A tyrosine on one of the target's helices was the landmark of this site, with aromatic, polar and charged binder side chains gathered around its ring. The target was HpaR, the homoprotocatechuate degradation operon regulator from Actinomycetota.

Target sequence: MALMRARESAMRVFRPVLAAHDLTEQQWRVLRCLAAEPAGLEVGEIAERTFLLGPSLSRILSRLDERGLVVRDTVAHDQRRCRVALADAGWDIVRTVAPHSEAAYGLIERRFGRQRLDHLTTLLDELAAIDWASPDPDDPDPEAAP

Starting binder: HGLWPPTITSILASATAYVIDRIANIDALVGIAEHEERERERRNGKKNRKKRKKFRKKKKKYRKKRKKRQKIFIFLMQ

In silico complex, binder last:
């Protein structure tokens, strides 16, 4: 599939950049989402945006904290409400790495085709707009065995 | 492990993951630009109220679209 091959080619270029900054893809996803919210995010919000399980995210945040890339604001004794933001060193890394990630998307766009990607995005937006809570008037009666 | 043929599941998962990842990267680039603007304002002592208001409107719109696309991704990955 052309999109899968284009993605793999772009990731082949992007992975050395992550390694040069001693980052895993999961660590990058955490740093990237924190950049999107300069005021910071609660840990639960980070988990939602990165699709990371709580124990994995906790381990990643501890490692990023040890490296001085993030700061934590432990308000009260509730760790679920711990707010995390990029430290200055974290902003430096994201500023350096993000253009390479954008270049990888540019490569995908050239290899797969901008018009084809726009069409795909439109179809996915249409899927996202479906009201899954409303009954489908054409929905056939399901014959489910008890 | 999937109820779908592997080729179809892989195509849908790859396409959805691409869209989600592209949105996340755009959000980060916008956040970097916002952070740099705040650093410049601090250095000059000025506040750009118009730019902040426009940015808040744009961010609210993208946040709504992001949540809808995330629901699709979770649905497809089940």
């Amino acid at each position: 599939m052309a999109l899968m091959r284009a993605r793999e080619s772009a990731m082949r270029v992007f992975r050395p950049v992550l390694a040069a900054h001693d980052l895993t893809e999961q660590q990058w996803r955490v740093l990237r989402c924190l950049a999107a919210e300069p005021a910071g995010l609660e840990v639960g919000e980070i988990a939602e945006r990165t699709f990371l399980l709580g124990p994995s995210l906790s381990r990643i945040l501890s490692r990023l904290d040890e490296r001085g890339l993030v700061v934590r604001d432990t308000v009260a004794h509730d760790q679920r409400r711990c707010r995390v933001a990029l430290a200055d060193a974290g902003w430096d890394i994201v500023r350096t790495v993000a253009p390479h990630s954008e270049a990888a998307y540019g490569l995908i766009e050239r290899r797969f085709g901008r018009q084809r990607l726009d069409h795909l995005t439109t179809l996915l937006d249409e899927l996202a707009a479906i009201d899954w809570a409303s009954p489908d008037p054409d929905d056939p009666d399901p014959e489910a065995a008890p | 492990h999937g109820l779908w043929p592997p080729t179809i599941t892989s195509i849908l998962a790859s396409a959805t993951a691409y869209v989600i990842d592209r949105i996340a990267n755009i959000d980060a680039l916008v956040g970097i630009a916002e952070h740099e603007e705040r650093e410049r304002e601090r250095r000059n002592g000025k506040k750009n109220r118009k730019k902040r208001k426009k940015f808040r409107k744009k961010k609210k719109k993208y946040r709504k679209k992001r949540k809808k696309r995330q629901k699709i991704f979770i649905f497809l990955m089940q």

Every structure and binding effect here was predicted by computer, and none was measured in a laboratory.

That tyrosine was Tyr105. Our minibinder laid its first helix along it, while its second helix met the target's Arg49, Phe51, Leu124 and Asp125. Each step made substitutions in the best binder so far, the parent sequence, and only improvements were carried forward.

## Step 1: Position 34

For glutamate 34 to phenylalanine, predicted binding to the target was steady. The glutamate had only grazed the target's Pro38. The ring rested against it, but the closer contact brought no clear benefit.

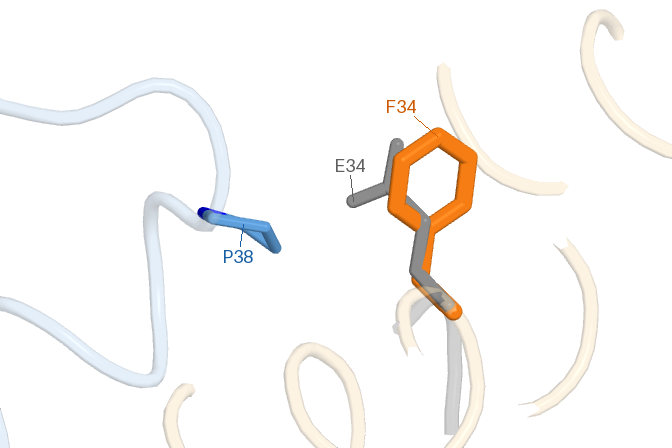
Glutamate 34 to phenylalanine beside Pro38, with the old side chain gray, the new one orange and the target blue. These views use one predicted model apiece and draw its polar contacts as dashes; some don't hold up in repeat predictions, and the text doesn't count them.

## Step 2: Position 16

Basically, threonine 16 to tryptophan pushed predicted binding downward. Threonine had just brushed the target's Leu124, whereas tryptophan lay against Leu124 and Ala128. The added contacts did not explain the loss, though the ring may have been too bulky.

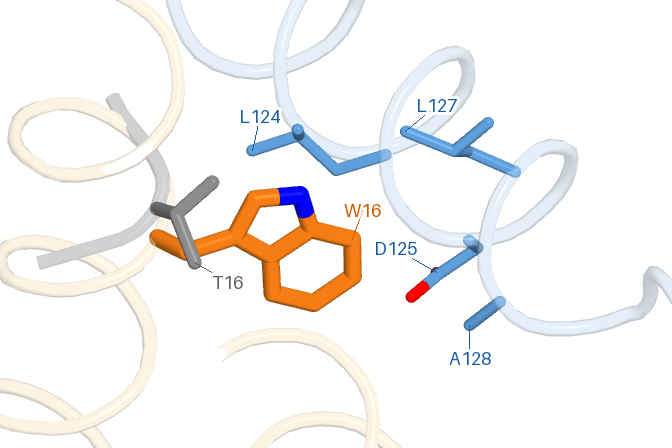
Threonine 16 to tryptophan near the target's Leu124 and Ala128.

## Step 3: Positions 18 and 21

Tyrosine 18 to tryptophan with aspartate 21 to glutamate: likely a poorer binder than the parent sequence, by prediction. Trp18 retained the target's Tyr105, Ile108 and Leu117 and added Leu3 and Arg7. The longer Glu21 kept the salt bridge to the target's Arg32 but lost the hydrogen bond to Tyr105. Either substitution could have been responsible.

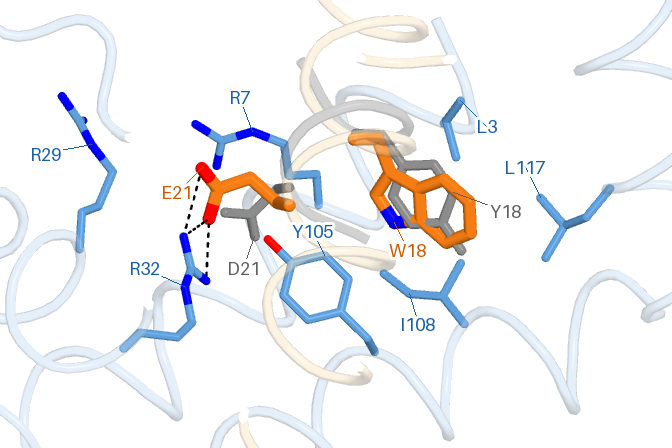
Tyrosine 18 to tryptophan and aspartate 21 to glutamate, with the target's Arg32, Tyr105 and Ile108.

## Step 4: Positions 25 and 66

For asparagine 25 to histidine with arginine 66 to phenylalanine, computed binding was much higher. His25 preserved the hydrogen bonds to the target's Ser101 and Glu102 and nestled against both, as well as Tyr105. Phe66 still touched the target's Arg49, but without a positive charge, plausibly relieving repulsion. Elsewhere, the binder's Arg63 gained contact with Arg49, while its Ala24 and Leu29 loosened their hold. Both substitutions entered the parent sequence.

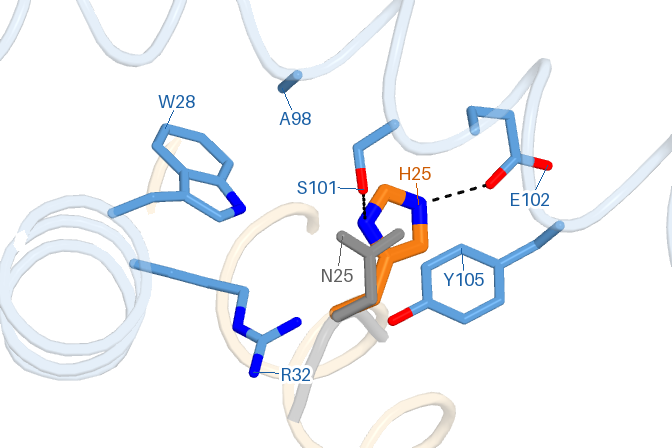
Asparagine 25 to histidine among the target's Ser101, Glu102 and Tyr105.

## Step 5: Positions 35 and 63

Basically, histidine 35 to phenylalanine with arginine 63 to lysine pushed predicted binding sharply downward. His35 had leaned on the target's Trp91, and Arg63 on its Arg49. The variant could not be placed reliably on the target, so the cause stayed unclear.

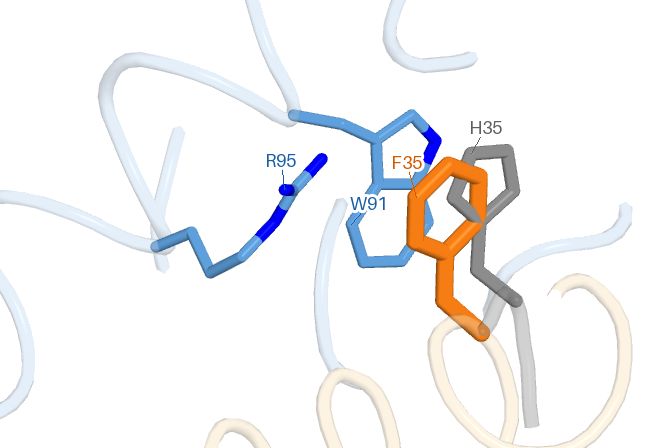
Histidine 35 to phenylalanine near the target's Trp91 and Arg95.

## Step 6: Position 70

Glutamine 70 to glutamate in the binder: predicted to be on par with the parent sequence. Contact with the target's Phe51 survived, but a hydrogen bond to its Glu48 backbone gave way to neighboring negative charges. The binder's Lys59 also lost its salt bridge to the target's Glu37. Those changes apparently cost little.

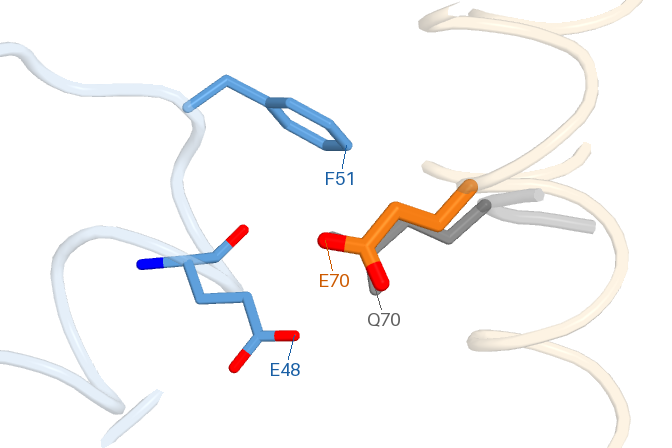
Glutamine 70 to glutamate beside the target's Glu48 and Phe51.

## Step 7: Position 69

For arginine 69 to phenylalanine, predicted binding was higher. A salt bridge to the target's Asp125 was traded for a ring lying across Leu124 and Asp125, and the binder's Lys68 gained contact with the target's Ala128. Covering the nonpolar leucine was probably worth more than the charge pair. Phe69 joined the parent sequence.

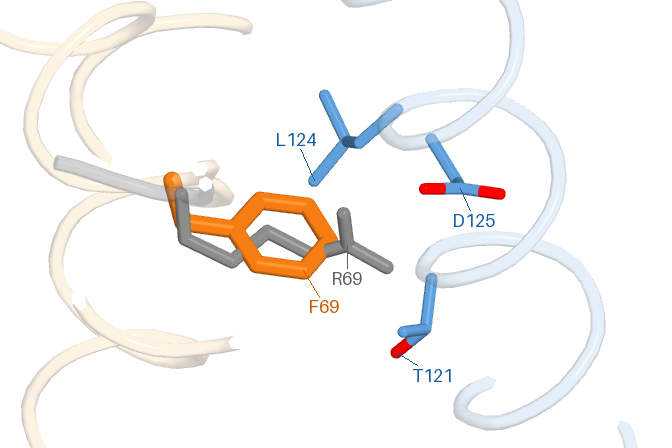
Arginine 69 to phenylalanine by the target's Thr121, Leu124 and Asp125.

## Step 8: Position 25

Basically, returning histidine 25 to asparagine moved computed binding nowhere. Asparagine fitted less closely against the target's Ser101 and Glu102 but still hydrogen-bonded to both, and the binder's Leu29 regained contact with Glu102. This suggested that Phe66 had supplied most of the gain in step 4. His25 stayed.

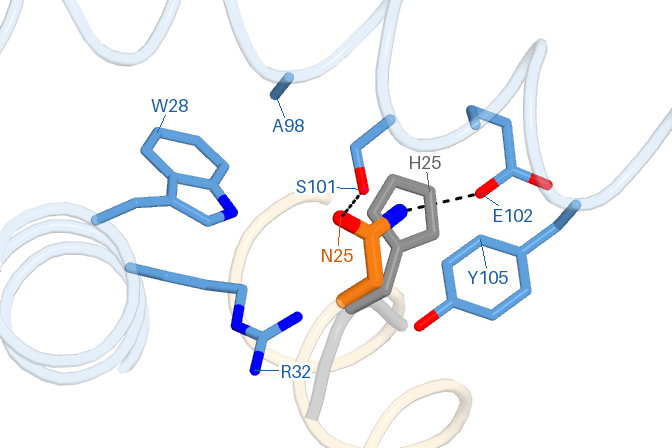
Histidine 25 to asparagine among the target's Ser101, Glu102 and Tyr105.

## Step 9: Position 31

Glycine 31 to glutamine: expected to be a far poorer binder than the parent sequence. Glycine had skimmed the target's Ala35, Ala36, Pro38 and Trp91. No trustworthy arrangement emerged with glutamine, perhaps because this close approach left no room for a long side chain.

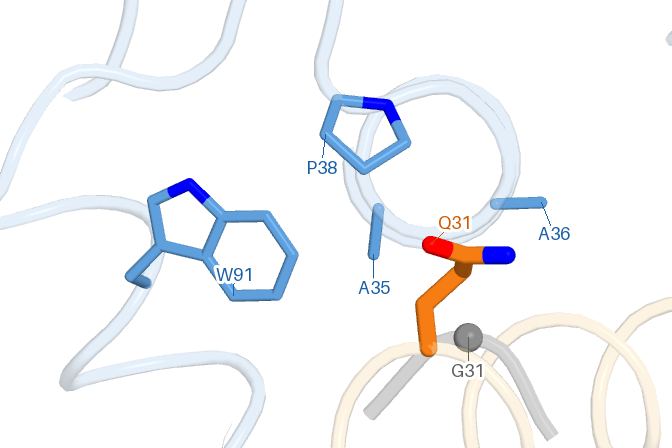
Glycine 31 to glutamine near the target's Ala35, Ala36, Pro38 and Trp91.

## Step 10: Positions 34 and 68

For glutamate 34 to lysine with lysine 68 to arginine, modelled binding was much lower. Lys34 lost the faint touch on the target's Pro38, while Arg68 kept the salt bridge to its Asp125 and the contact with Ala128. Farther away, the binder's Arg22 and His25 lost polar links to the target's Glu102, as did binder Glu39 to target Arg95. The first helix may have shifted, but neither substitution could be singled out.

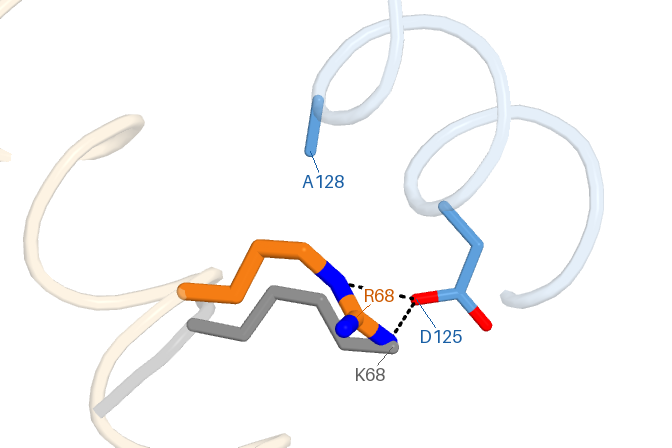
Lysine 68 to arginine beside the target's Asp125 and Ala128.

## Step 11: Positions 18 and 24

Basically, tyrosine 18 to methionine with alanine 24 to tryptophan drove predicted binding far downward. Met18 touched the target's Leu3, Arg7 and Ile108 but gave up Tyr105 and Leu117. Trp24 pressed against the target's Arg32, which alanine had hardly reached, and Arg49. The binder's Arg22 and His25 again lost their polar links to Glu102. The missing ring, the added bulk or both might have unsettled the helix.

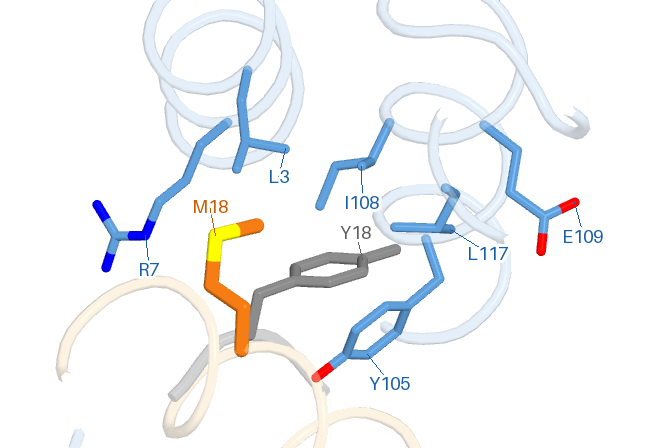
Tyrosine 18 to methionine among the target's Leu3, Tyr105, Ile108 and Leu117.

## Step 12: Positions 25 and 69

Histidine 25 to glutamine with phenylalanine 69 to tyrosine: likely level with the parent sequence in predicted binding. Gln25 maintained the hydrogen bonds to the target's Ser101 and Glu102 and added one to its Ala98 backbone. Tyr69 still covered the target's Leu124 and hydrogen-bonded to Asp125. Lost salt bridges to the target's Glu109 and Arg95 may have offset these additions.

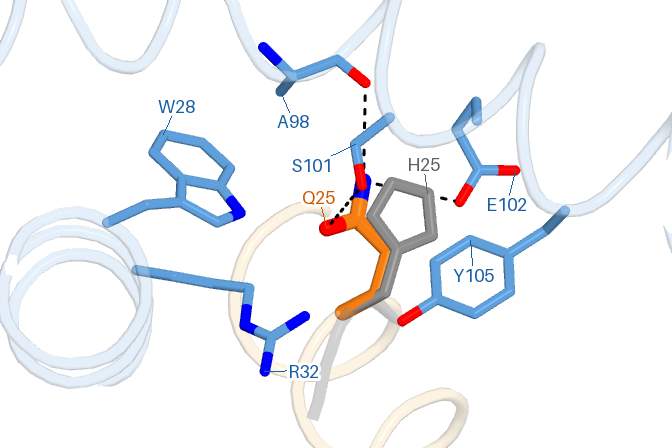
Histidine 25 to glutamine with the target's Ala98, Ser101, Glu102 and Tyr105.

## Step 13: Positions 27 and 72

For aspartate 27 to leucine with isoleucine 72 to leucine, predicted binding was higher. Position 27 only brushed the target's Ala36, before and after. Leu72, branching farther from the backbone than isoleucine, reached the target's Leu127 as well as Ala128. That fit may have helped, though contacts also rearranged around the target's Glu37, Arg49 and Arg95. Both substitutions were carried forward.

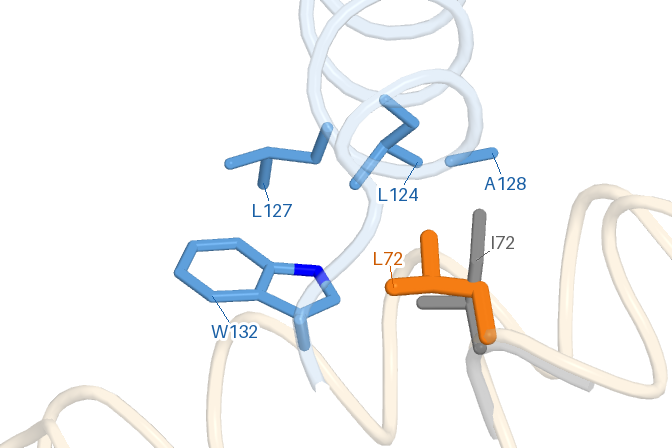
Isoleucine 72 to leucine near the target's Leu127 and Ala128.

## Step 14: Positions 66 and 72

Basically, phenylalanine 66 to isoleucine with leucine 72 to glutamate pushed computed binding downward. Ile66 no longer held the target's Arg49, and Glu72 kept its Ala128 but lost Leu127. The binder's Gln70 also lost its hydrogen bond to the target's Glu48. Both the shorter reach at 66 and a charge on a nonpolar patch were plausible causes.

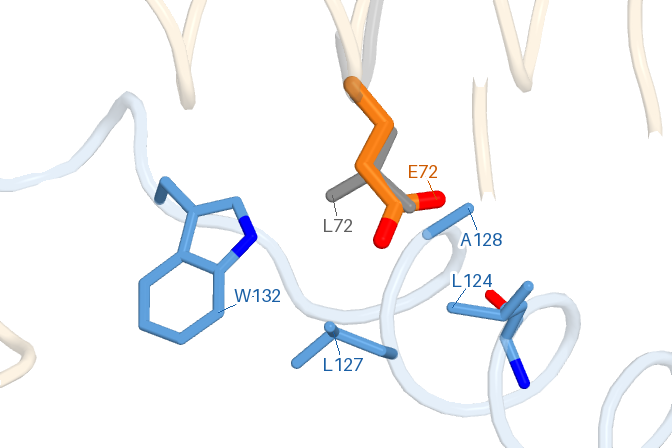
Leucine 72 to glutamate near the target's Leu127 and Ala128.

## Step 15: Positions 4 and 18

Tryptophan 4 to valine with tyrosine 18 to phenylalanine: expected to bind about as well as the parent sequence. Val4, in a binder loop, let go of the target's Trp132. Phe18 preserved the contacts with the target's Leu3, Tyr105, Ile108 and Leu117, suggesting that the hydroxyl was dispensable.

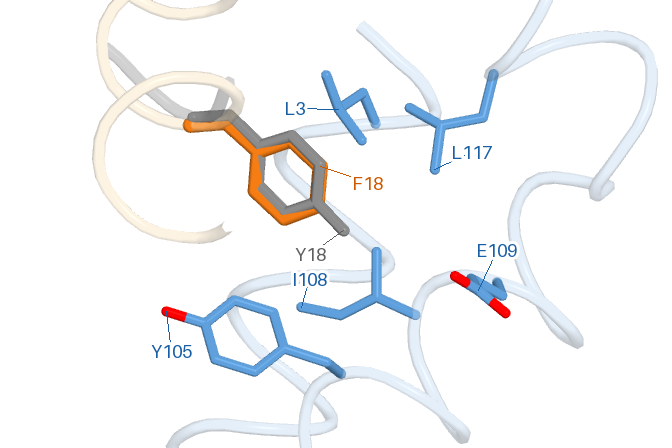
Tyrosine 18 to phenylalanine among the target's Leu3, Tyr105, Ile108 and Leu117.

## Step 16: Positions 29 and 31

For leucine 29 to tyrosine with glycine 31 to lysine, predicted binding was much lower. Leu29 had lightly touched the target's Ala98 and Glu102, and Gly31 its surface around Ala35. The variant gave no dependable complex. Crowding at 31 would match step 9, although Tyr29 may have contributed.

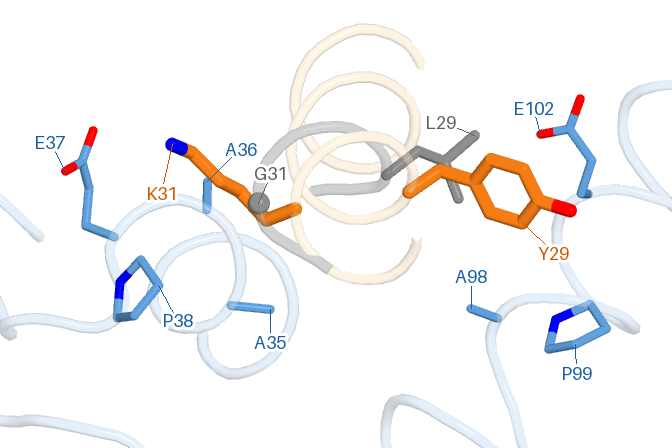
Leucine 29 to tyrosine and glycine 31 to lysine, with the target's Ala35, Pro38, Ala98 and Glu102.

## Step 17: Positions 36 and 75

Basically, glutamate 36 to aspartate with phenylalanine 75 to glutamate left modelled binding where it was. Asp36 formed a salt bridge with the target's Arg95, where glutamate had simply rested, and Glu75 lost the ring's contact with the target's Trp132. The effects were either small or cancelled out.

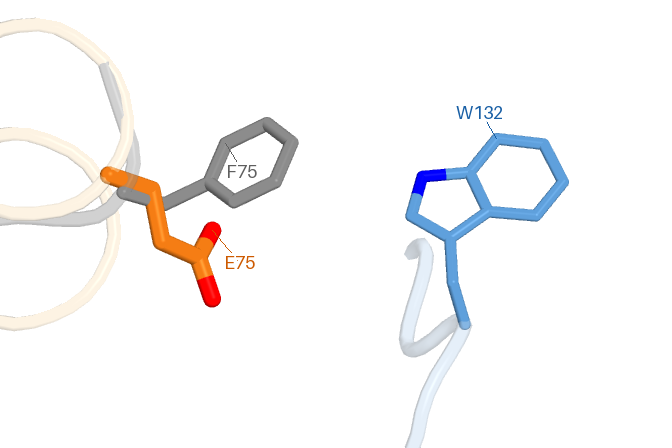
Phenylalanine 75 to glutamate beside the target's Trp132.

## Step 18: Positions 6 and 69

Proline 6 to threonine with phenylalanine 69 to tyrosine: predicted to be on par with the parent sequence. Neither residue at 6 made lasting contact. Tyr69 again covered the target's Leu124 and hydrogen-bonded to Asp125, so either ring appeared to serve.

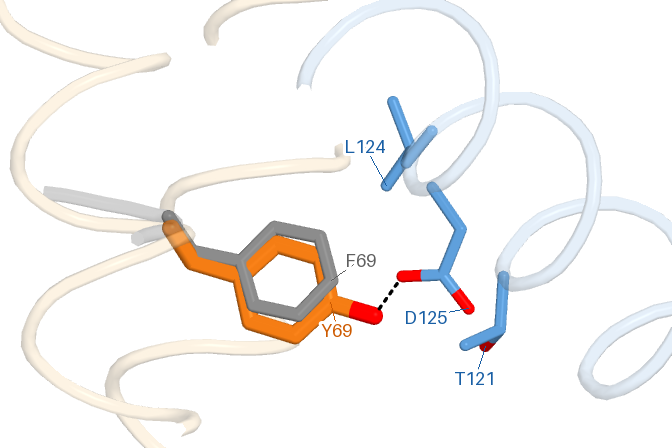
Phenylalanine 69 to tyrosine by the target's Thr121, Leu124 and Asp125.

## Step 19: Position 27

For leucine 27 to serine, predicted binding was steady. Both side chains scarcely reached the target's Ala36. That pointed toward Leu72 as the useful substitution in step 13, although removing Asp27's charge could also have helped.

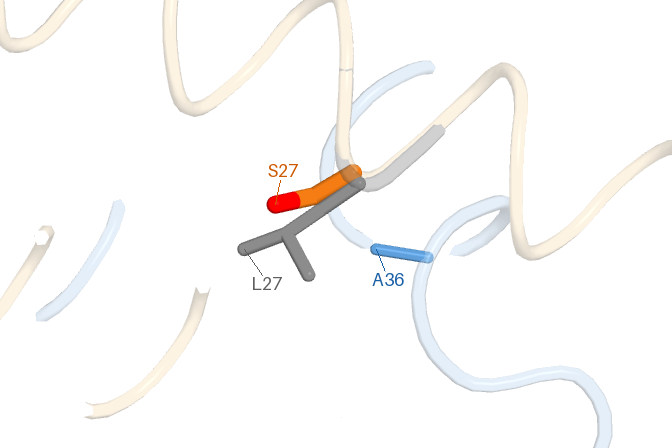
Leucine 27 to serine beside the target's Ala36.

## The overall picture

The best design came from step 13, carrying His25, Leu27, Phe66, Phe69 and Leu72. It had a confidently modelled interface and was predicted to bind far better than the start.

Final binder: HGLWPPTITSILASATAYVIDRIAHILALVGIAEHEERERERRNGKKNRKKRKKFRKKKKKYRKKFKKFQKLFIFLMQ

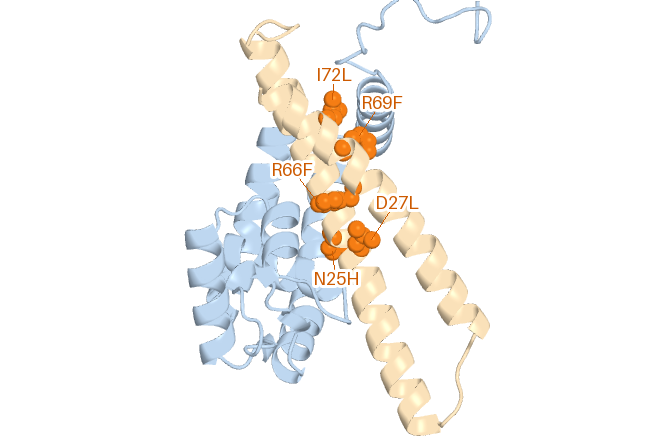
The final complex, with the target pale blue, the binder pale orange and side chains that differ from the start as orange spheres.

So what did this target want? On the binder's first helix, the predictions favored tyrosine or phenylalanine at 18 against the target's Tyr105, and histidine, asparagine or glutamine at 25, hydrogen-bonding to its Ser101 and Glu102. The best design also retained Asp21 and Arg22 opposite complementary charges, and glycine at 31.

On the second helix, they favored phenylalanine over arginine at 66 beside the target's Arg49, an aromatic ring at 69 over its Leu124, and probably leucine at 72 against its Leu127 and Ala128. Binder positions 4, 6, 27, 36, 70 and 75 tolerated change.

The predictions argued against long side chains at 31 and tryptophan at 16. Less certainly, because the substitutions came in pairs, they also disfavored tryptophan or methionine at 18, bulk at 24 and a negative charge at 72.